Designing a minibinder against a Spo0A homolog

The target is a stage 0 sporulation protein A homolog from Lachnospiraceae.

Target sequence: MTRILLVEDDLLLSEGISYALRKESYLVDCADSIEKAWECLNKGPSLVLLDVNLPDGDGREFLKRLRSANKVPVVFLTARDSEKDMLEGFDAGCDDYITKPFPISVLSRKIGLLLKGVAYLDKSLYYQGDFVYDYAKKELTIQNVPVKLTATELRLLEYFLKNRGQVLTREQILENVWDSYENFVDERTLNVNVRRLREKIEKDPKNPRYIITMFGIGYKWKEA

Starting design: SKYLERKYEANYKKFLAELKKEHPEIGERFEKLVNDLDLPDEQANFEFEEIYNELMDKKDDLAALKKKMLEANAAYQFRKARKAQ

A model of the two together, with the target as the first chain:
């Protein structure tokens, strides 16, 4: 019923995206070039997923031309993550963007919101590489695999994410994560829960990349 | 400050000797750690924390343990800073 046009020349990425969208009952037309994208537009897609870099031109220039006659929702798929590049996409008339590499679940959510005819700034998602946390749903995925967290682990994770890049003292963490919900805890409780959280989110818990120890002080969440 | 470097160096050496006597396996790990001045800071902080956590289960006076670990880390950091110059 709902038709999506996917304009992407990377065959593996195109196949992965189209497979996931077809599982959600979308009709998906694939175009590997701007020339084919113009042909597929005649089918009246409800949304366009558009790569910026295509073999026969710049997707931003394609969108500028499209916007002279068509207001179909457009999401850019881009490796270009600078502020300038993103602003150029919006200036060309895109409705949203997503940087490569991206989790399919994030793409699906953005498509669903745009198709409802409601423009959102999705402020409920935190995204760092393959790490995607949904504050509204309390759901974490890493490399598109759901990760189950306990209530305490969720509170700890959210406190780190709300204070990304900031060194958080052991006292701050204990007061903000445990004193609202528990009677008495000490540093051992924090250490155990940091270890448990690292075991669930770090590729190598003995060489962590997200939750960094600041010995004698506390911990911080390392931003990309 | 030269006074603090000497103080922390002396205290850490005493602490290391105590550890090697009382908890030889942990003491040997700690000695290897404090002698690895090329270890990246993030990994060194992680390893100091792991040793501190293991010792928390074995020591009666946690305030004294924390002080000794902080002094050892401070001595380690002074030595790393000097090597980097």
């Amino acid at each position: 019923m709902t038709r999506i046009l996917l304009v992407e020349d990377d065959l593996l990425l195109s196949e992965g995206i189209s497979y996931a969208l077809r599982k959600e009952s979308y009709l998906v037309d694939c175009a590997d070039s701007i020339e084919k994208a113009w042909e597929c537009l005649n089918k009246g897609p409800s949304l366009v997923l558009l790569d910026v870099n295509l073999p026969d031109g710049d997707g931003r220039e394609f969108l500028k031309r499209l916007r002279s006659a068509n207001k179909v929702p457009v999401v850019f798929l881009t490796a270009r993550d600078s502020e300038k590049d993103m602003l150029e996409g919006f200036d060309a008339g895109c409705d949203d963007y997503i940087t490569k590499p991206f989790p399919i679940s994030v793409l699906s959510r953005k498509i669903g919101l745009l198709l409802k005819g409601v423009a959102y700034l999705d402020k409920s998602l935190y995204y760092q590489g393959d790490f995607v946390y949904d504050y509204a749903k309390k759901e974490l995925t890493i490399q598109n695999v759901p990760v189950k967290l306990t209530a305490t682990e969720l509170r700890l994770l959210e406190y780190f994410l709300k204070n990304r890049g900031q060194v958080l003292t052991r006292e701050q963490i204990l007061e903000n994560v445990w004193d609202s919900y528990e009677n008495f805890v000490d540093e051992r409780t924090l250490n155990v829960n940091v270890r448990r959280l690292r075991e669930k989110i770090e590729k190598d818990p003995k060489n962590p990349r997200y939750i960094i120890t600041m010995f004698g002080i506390g911990y911080k969440w390392k931003e990309a | 400050s030269k006074y603090l470097e000497r103080k922390y160096e002396a205290n850490y050496k005493k602490f290391l000797a105590e550890l090697k006597k009382e908890h030889p396996e942990i003491g040997e790990r700690f000695e290897k750690l404090v002698n690895d001045l090329d270890l990246p800071d993030e990994q060194a902080n992680f390893e100091f924390e792991e040793i501190y956590n293991e010792l928390m289960d074995k020591k009666d006076d946690l305030a004294a343990l924390k002080k000794k670990m902080l002094e050892a880390n401070a001595a380690y950091q002074f030595r790393k800073a000097r090597k980097a110059q």

The 85-residue binder rests mainly on its helix 3, supported by helix 4. Its N45, F48, Y52, M69 and N73 gather around the target's loop residue F215, while F46 lies against R198, K206 and P208. Binder E42, E49, D57 and K66 form salt bridges with target K222, R170, R188 and E187, respectively. Throughout, residues numbered above 100 are the target's, and the rest are the binder's.

All structures and binding effects here are computed, not measured. Each design is compared with the parent sequence, the best design up to that point.

1. Problem: What does E49I/Y52I/L70I do to binding? Solution: It is predicted to diminish binding sharply. In the parent sequence, E49 pairs with R170 and hydrogen-bonds to Y219, Y52 hydrogen-bonds to E187, and L70 touches G216. Isoleucine cannot make those polar bonds, a plausible cost, but no reliable pose emerges to confirm it.

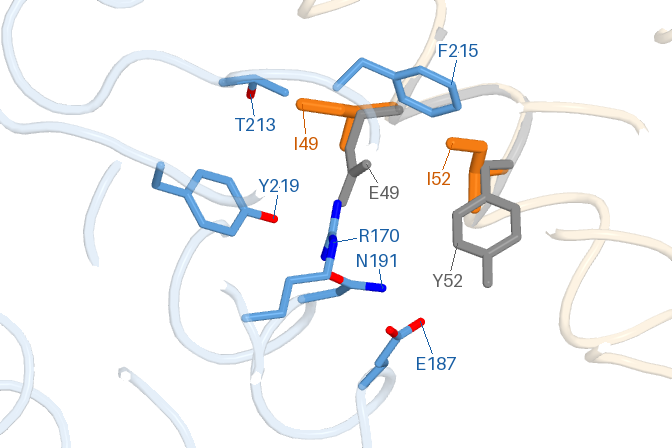
E49I and Y52I are overlaid on the parent pose near R170, E187, F215 and Y219, with old side chains gray, new ones orange and target residues blue. Only one of the repeated predictions is pictured each time, with dashes for its possible hydrogen bonds; the text goes by what most predictions agree on, which may be fewer bonds.

2. Problem: How does E42D/Y52D/N53D, all in helix 3, fare? Solution: Predicted binding is greatly diminished. D42 keeps the K222 salt bridge but no longer packs against that lysine, D52 loses the bond to E187, and D53 gains a salt bridge with R195. Aspartate's short reach and poor fit in helices may outweigh the new charge pair.

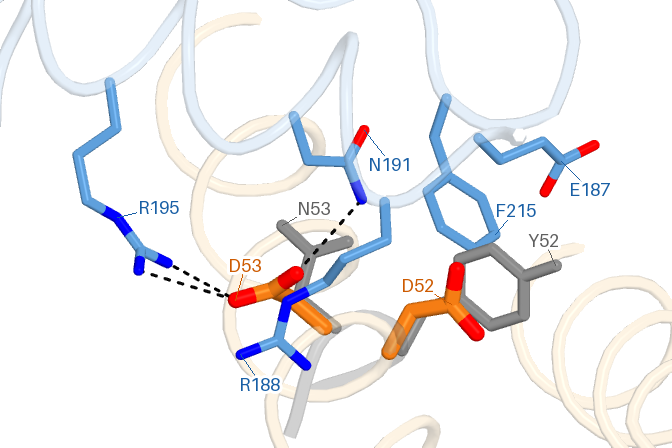
N53D and Y52D appear with target E187, N191, R195 and F215.

3. Problem: What follows from F46K/E49I/K66R? Solution: These mutations are predicted to diminish binding severely. Arginine could preserve K66's pairing with E187, but E49's charge is gone, and a lysine replaces the ring beside positive R198 and K206. Repulsion is possible, though the placement is too uncertain to tell.

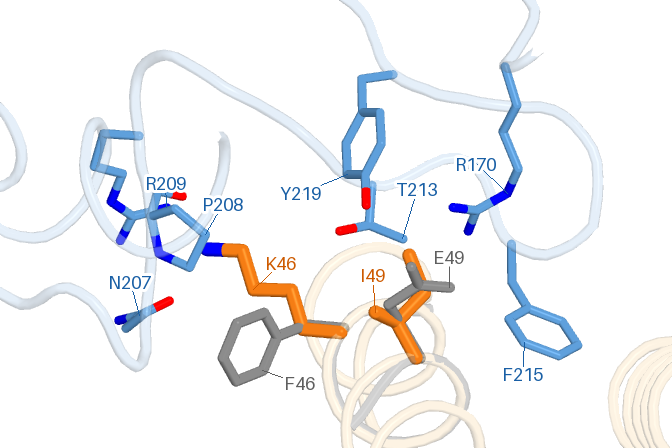
E49I and F46K are overlaid on the parent pose near R170, P208, T213 and Y219.

4. Problem: What is the effect of E42Y/F48I/N53R? Solution: Binding is predicted to diminish greatly, and the binder finds no convincing position. The mutations remove the acid paired with K222, take a ring away from F215, and replace N191's hydrogen-bond partner with a positive charge on an arginine-rich helix. Any of these could contribute.

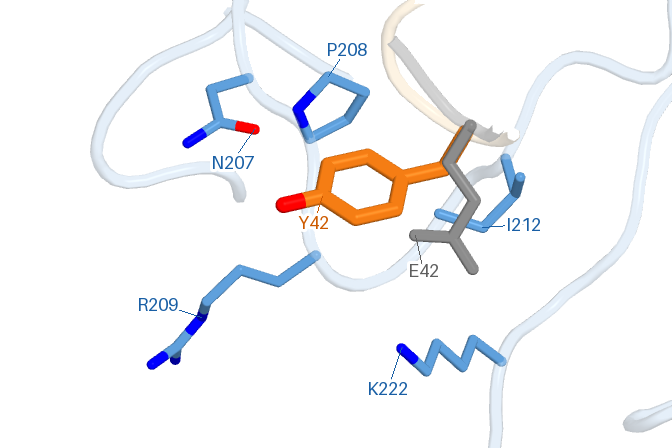
E42Y is shown with target P208, I212 and K222.

5. Problem: What does Y52E do on its own? Solution: It is predicted to boost binding and joins the parent sequence. E52 still packs against F215 but gives up tyrosine's hydrogen bond to E187. Nearby, E49 gains a salt bridge with R198, a hydrogen bond to T213 and packing against Y219. The benefit may therefore be indirect, with glutamate at 52 letting E49 settle more snugly.

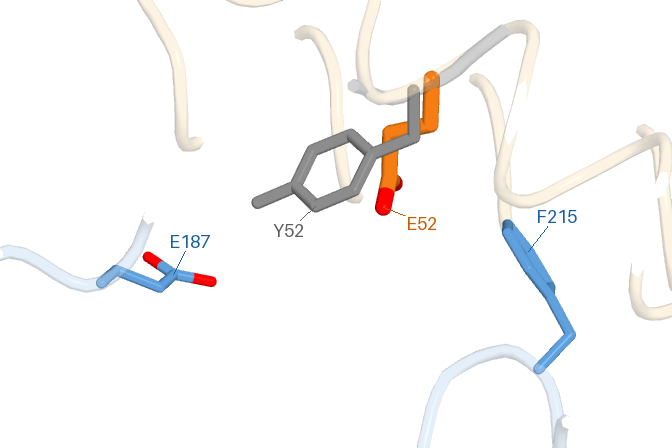
Y52E is shown beside target E187 and F215.

6. Problem: How does E52R/M56F/M69G compare? Solution: It is predicted to diminish binding heavily. The charge at 52 reverses, a rigid ring replaces the methionine near R188, and glycine removes a side chain from F215 while probably loosening helix 4. Without a dependable pose, these explanations remain tentative.

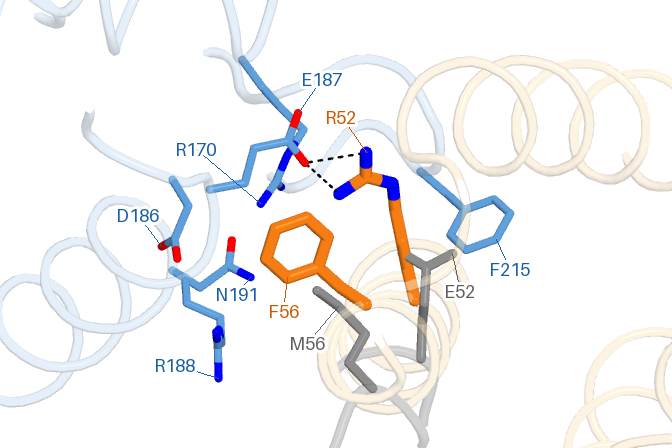
M56F and E52R appear with target E187, R188 and F215.

7. Problem: What happens with E42S/E52Q/D57L? Solution: Expected binding is much diminished. S42 only grazes I212 and loses the K222 salt bridge, while L57 loses the one with R188. Q52 still meets F215. Although an unfavorable approach between K66 and R170 disappears, stripping acids from a binder facing this basic surface probably costs more.

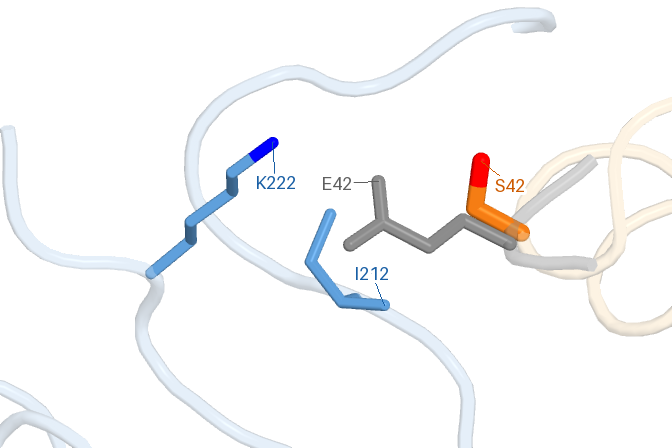
E42S is shown with target I212 and K222.

8. Problem: Where does E42L/Q43H/F48M lead? Solution: The prediction is greatly diminished binding, with no trustworthy pose. Leucine cannot pair with K222, histidine may not reproduce Q43's hydrogen bond to the K206 backbone, and methionine offers F215 no ring. Their separate effects are unknown.

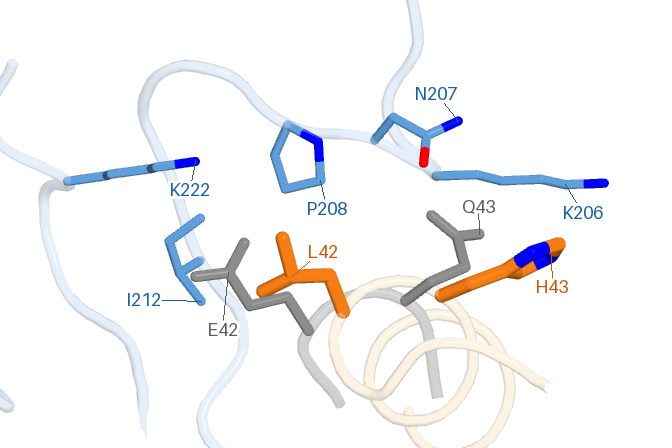
E42L and Q43H appear with target K206, N207, I212 and K222.

9. Problem: What does E47K/K59I/N73Y change? Solution: The design is predicted to boost binding and becomes the parent sequence. Y73 in helix 4 packs against F215 as asparagine did, now with an aromatic surface. Helix position 47 and loop position 59 make no lasting target contact before or after. Elsewhere, E50 gains a salt bridge with K206, and Q43 loses its bond to that residue's backbone. The ring or the new charge pair may help, but no single mutation can be credited.

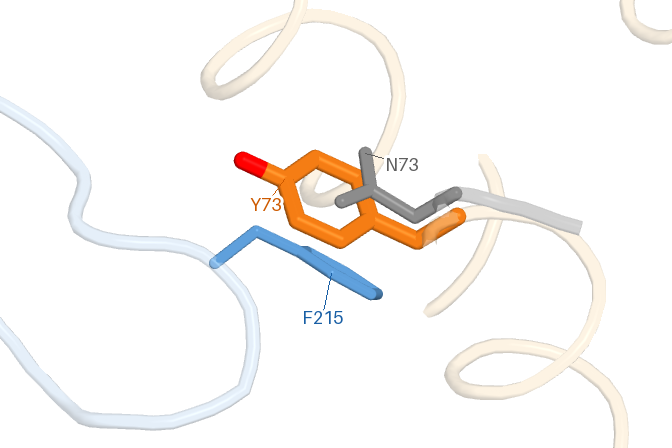
N73Y is shown beside target F215.

10. Problem: How does F46Q/E49M/N53S perform? Solution: It is predicted to diminish binding substantially. Q46 trades the ring's packing for a hydrogen bond to the P205 backbone. M49 packs broadly but loses glutamate's bonds to R198, T213 and Y219, while S53 keeps the bond to N191. E42 switches from K222 to R198, and E50 releases K206. The new contacts apparently cannot replace the original arrangement.

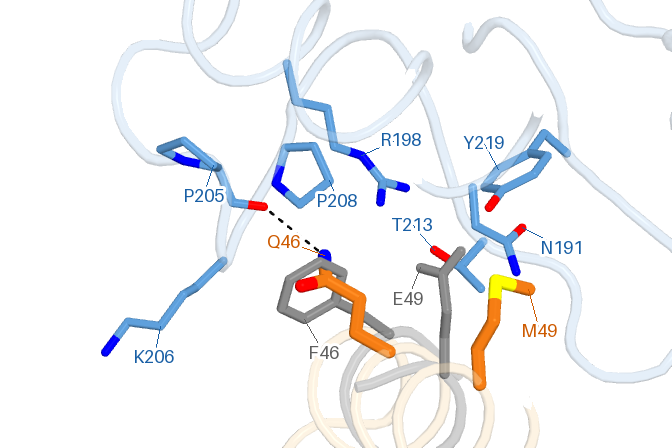
E49M and F46Q appear with target R198, P205, P208, T213 and Y219.

11. Problem: What comes of N45A/F46M/F48L? Solution: Modelled binding diminishes steeply. A45 still touches T213 but loses the hydrogen bond to its backbone and the contact with F215. M46 and L48 keep the same partners as the phenylalanines they replace. The lost bond may matter, as may the fit of flat rings, since touching the same residues need not mean packing equally well.

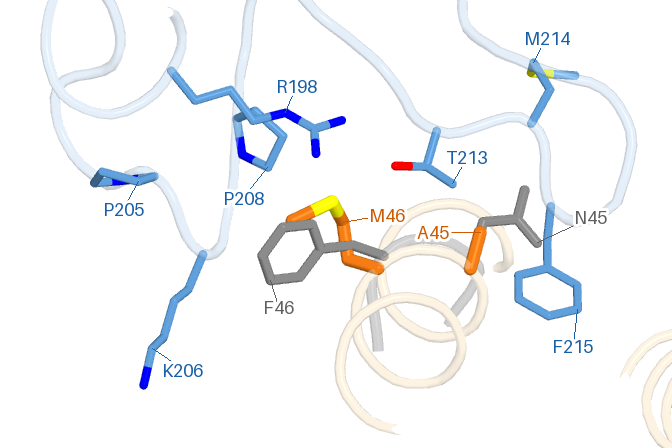
F46M and N45A appear with target R198, K206, P208, T213 and F215.

12. Problem: What is the result of E49N/E52Y/N53D? Solution: A large loss of binding is predicted. N49 hydrogen-bonds to R170 and Y219 but cannot form the R198 salt bridge. Y52 regains its bond to E187, and D53 trades the N191 hydrogen bond for a salt bridge with R195. Reversing the helpful Y52E and neutralizing position 49 are both plausible causes.

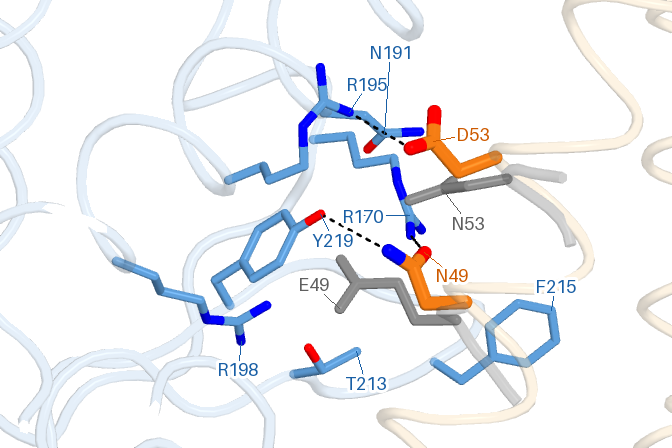
E49N and N53D appear with target R170, N191, R195, R198 and Y219.

13. Problem: What does N45Q/F46M/E52D do? Solution: It is predicted to diminish binding drastically, leaving the pose unresolved. The amide by T213 lengthens, the acid by F215 shortens, and the ring by P208 becomes a flexible chain. These conservative-looking mutations suggest that exact reach and shape matter here.

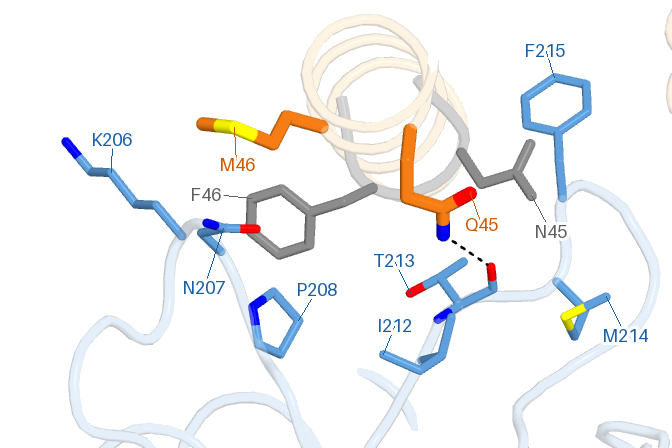
F46M and N45Q appear with target K206, P208, T213 and F215.

14. Problem: How does E42V/F48M/E49Q fare? Solution: Predicted binding diminishes. V42 keeps I212 but loses K222, and M48 stays against F215. Q49 packs against T213 and F215 without glutamate's salt bridge or hydrogen bonds, and E50 lets go of K206. Because glutamine nearly matches glutamate in size, the lost bonds suggest that charge matters at 49.

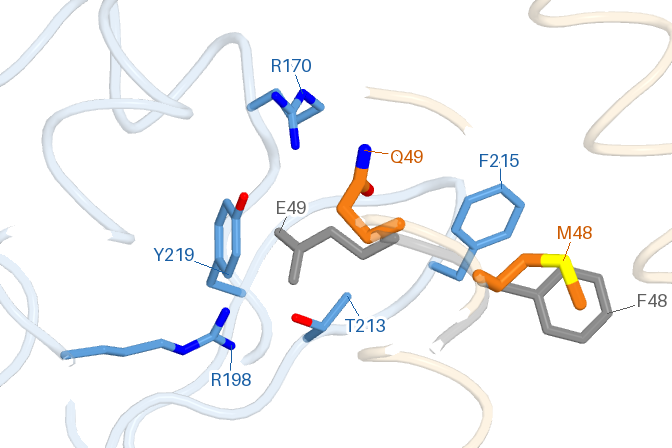
E49Q and F48M appear with target R198, T213, F215 and Y219.

15. Problem: What is the effect of N53Y/M56L/Y73F? Solution: The mutations are predicted to boost binding and are kept. Y53 exchanges a hydrogen bond to N191 for packing across R188, N191, V192 and R195. L56 rests against R188, which methionine only brushed, and F73 stays on F215. Q43 gains hydrogen bonds to N207 and the K206 backbone, while N45 moves its backbone bond from T213 to F215. Fuller coverage of the target helix may explain the gain, though the mutations are not tested separately.

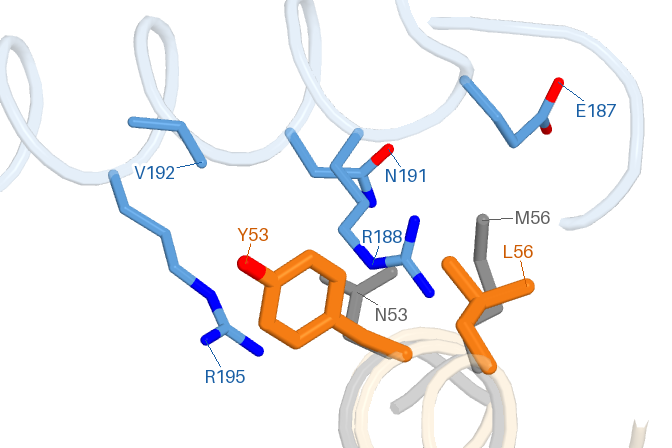
N53Y and M56L appear with target R188, N191, V192 and R195.

The best design carries E47K/Y52E/N53Y/M56L/K59I/N73F. It is predicted to bind far better than the starting design, with a confidently modelled interface.

Final design: SKYLERKYEANYKKFLAELKKEHPEIGERFEKLVNDLDLPDEQANFKFEEIEYELLDKIDDLAALKKKMLEAFAAYQFRKARKAQ

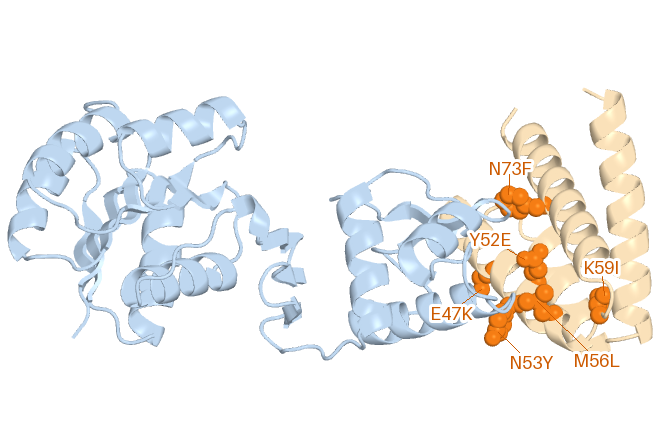
The final complex shows the target in pale blue, the binder in pale orange and side chains changed from the start as orange spheres.

The predictions favor acids facing this target's basic residues: E42 at K222, E50 at K206, D57 at R188, and E49 at R198, where it also bonds to T213 and Y219. Binder K66 pairs with E187, although it lies close to positive R170. Around F215, the favored side chains are N45, F48, M69, an aromatic at 73 and glutamate at 52, the only mutation tested alone. F46 covers R198, K206 and P208, while Y53 and L56 lie along the helix bearing R188.

The predictions argue against shortening or neutralizing E42 and E49, replacing N45, F46 or F48, and putting aspartate at 52 or 53. Each of these changes is tested only alongside others, so the warnings are firmer for the combinations than for any one position.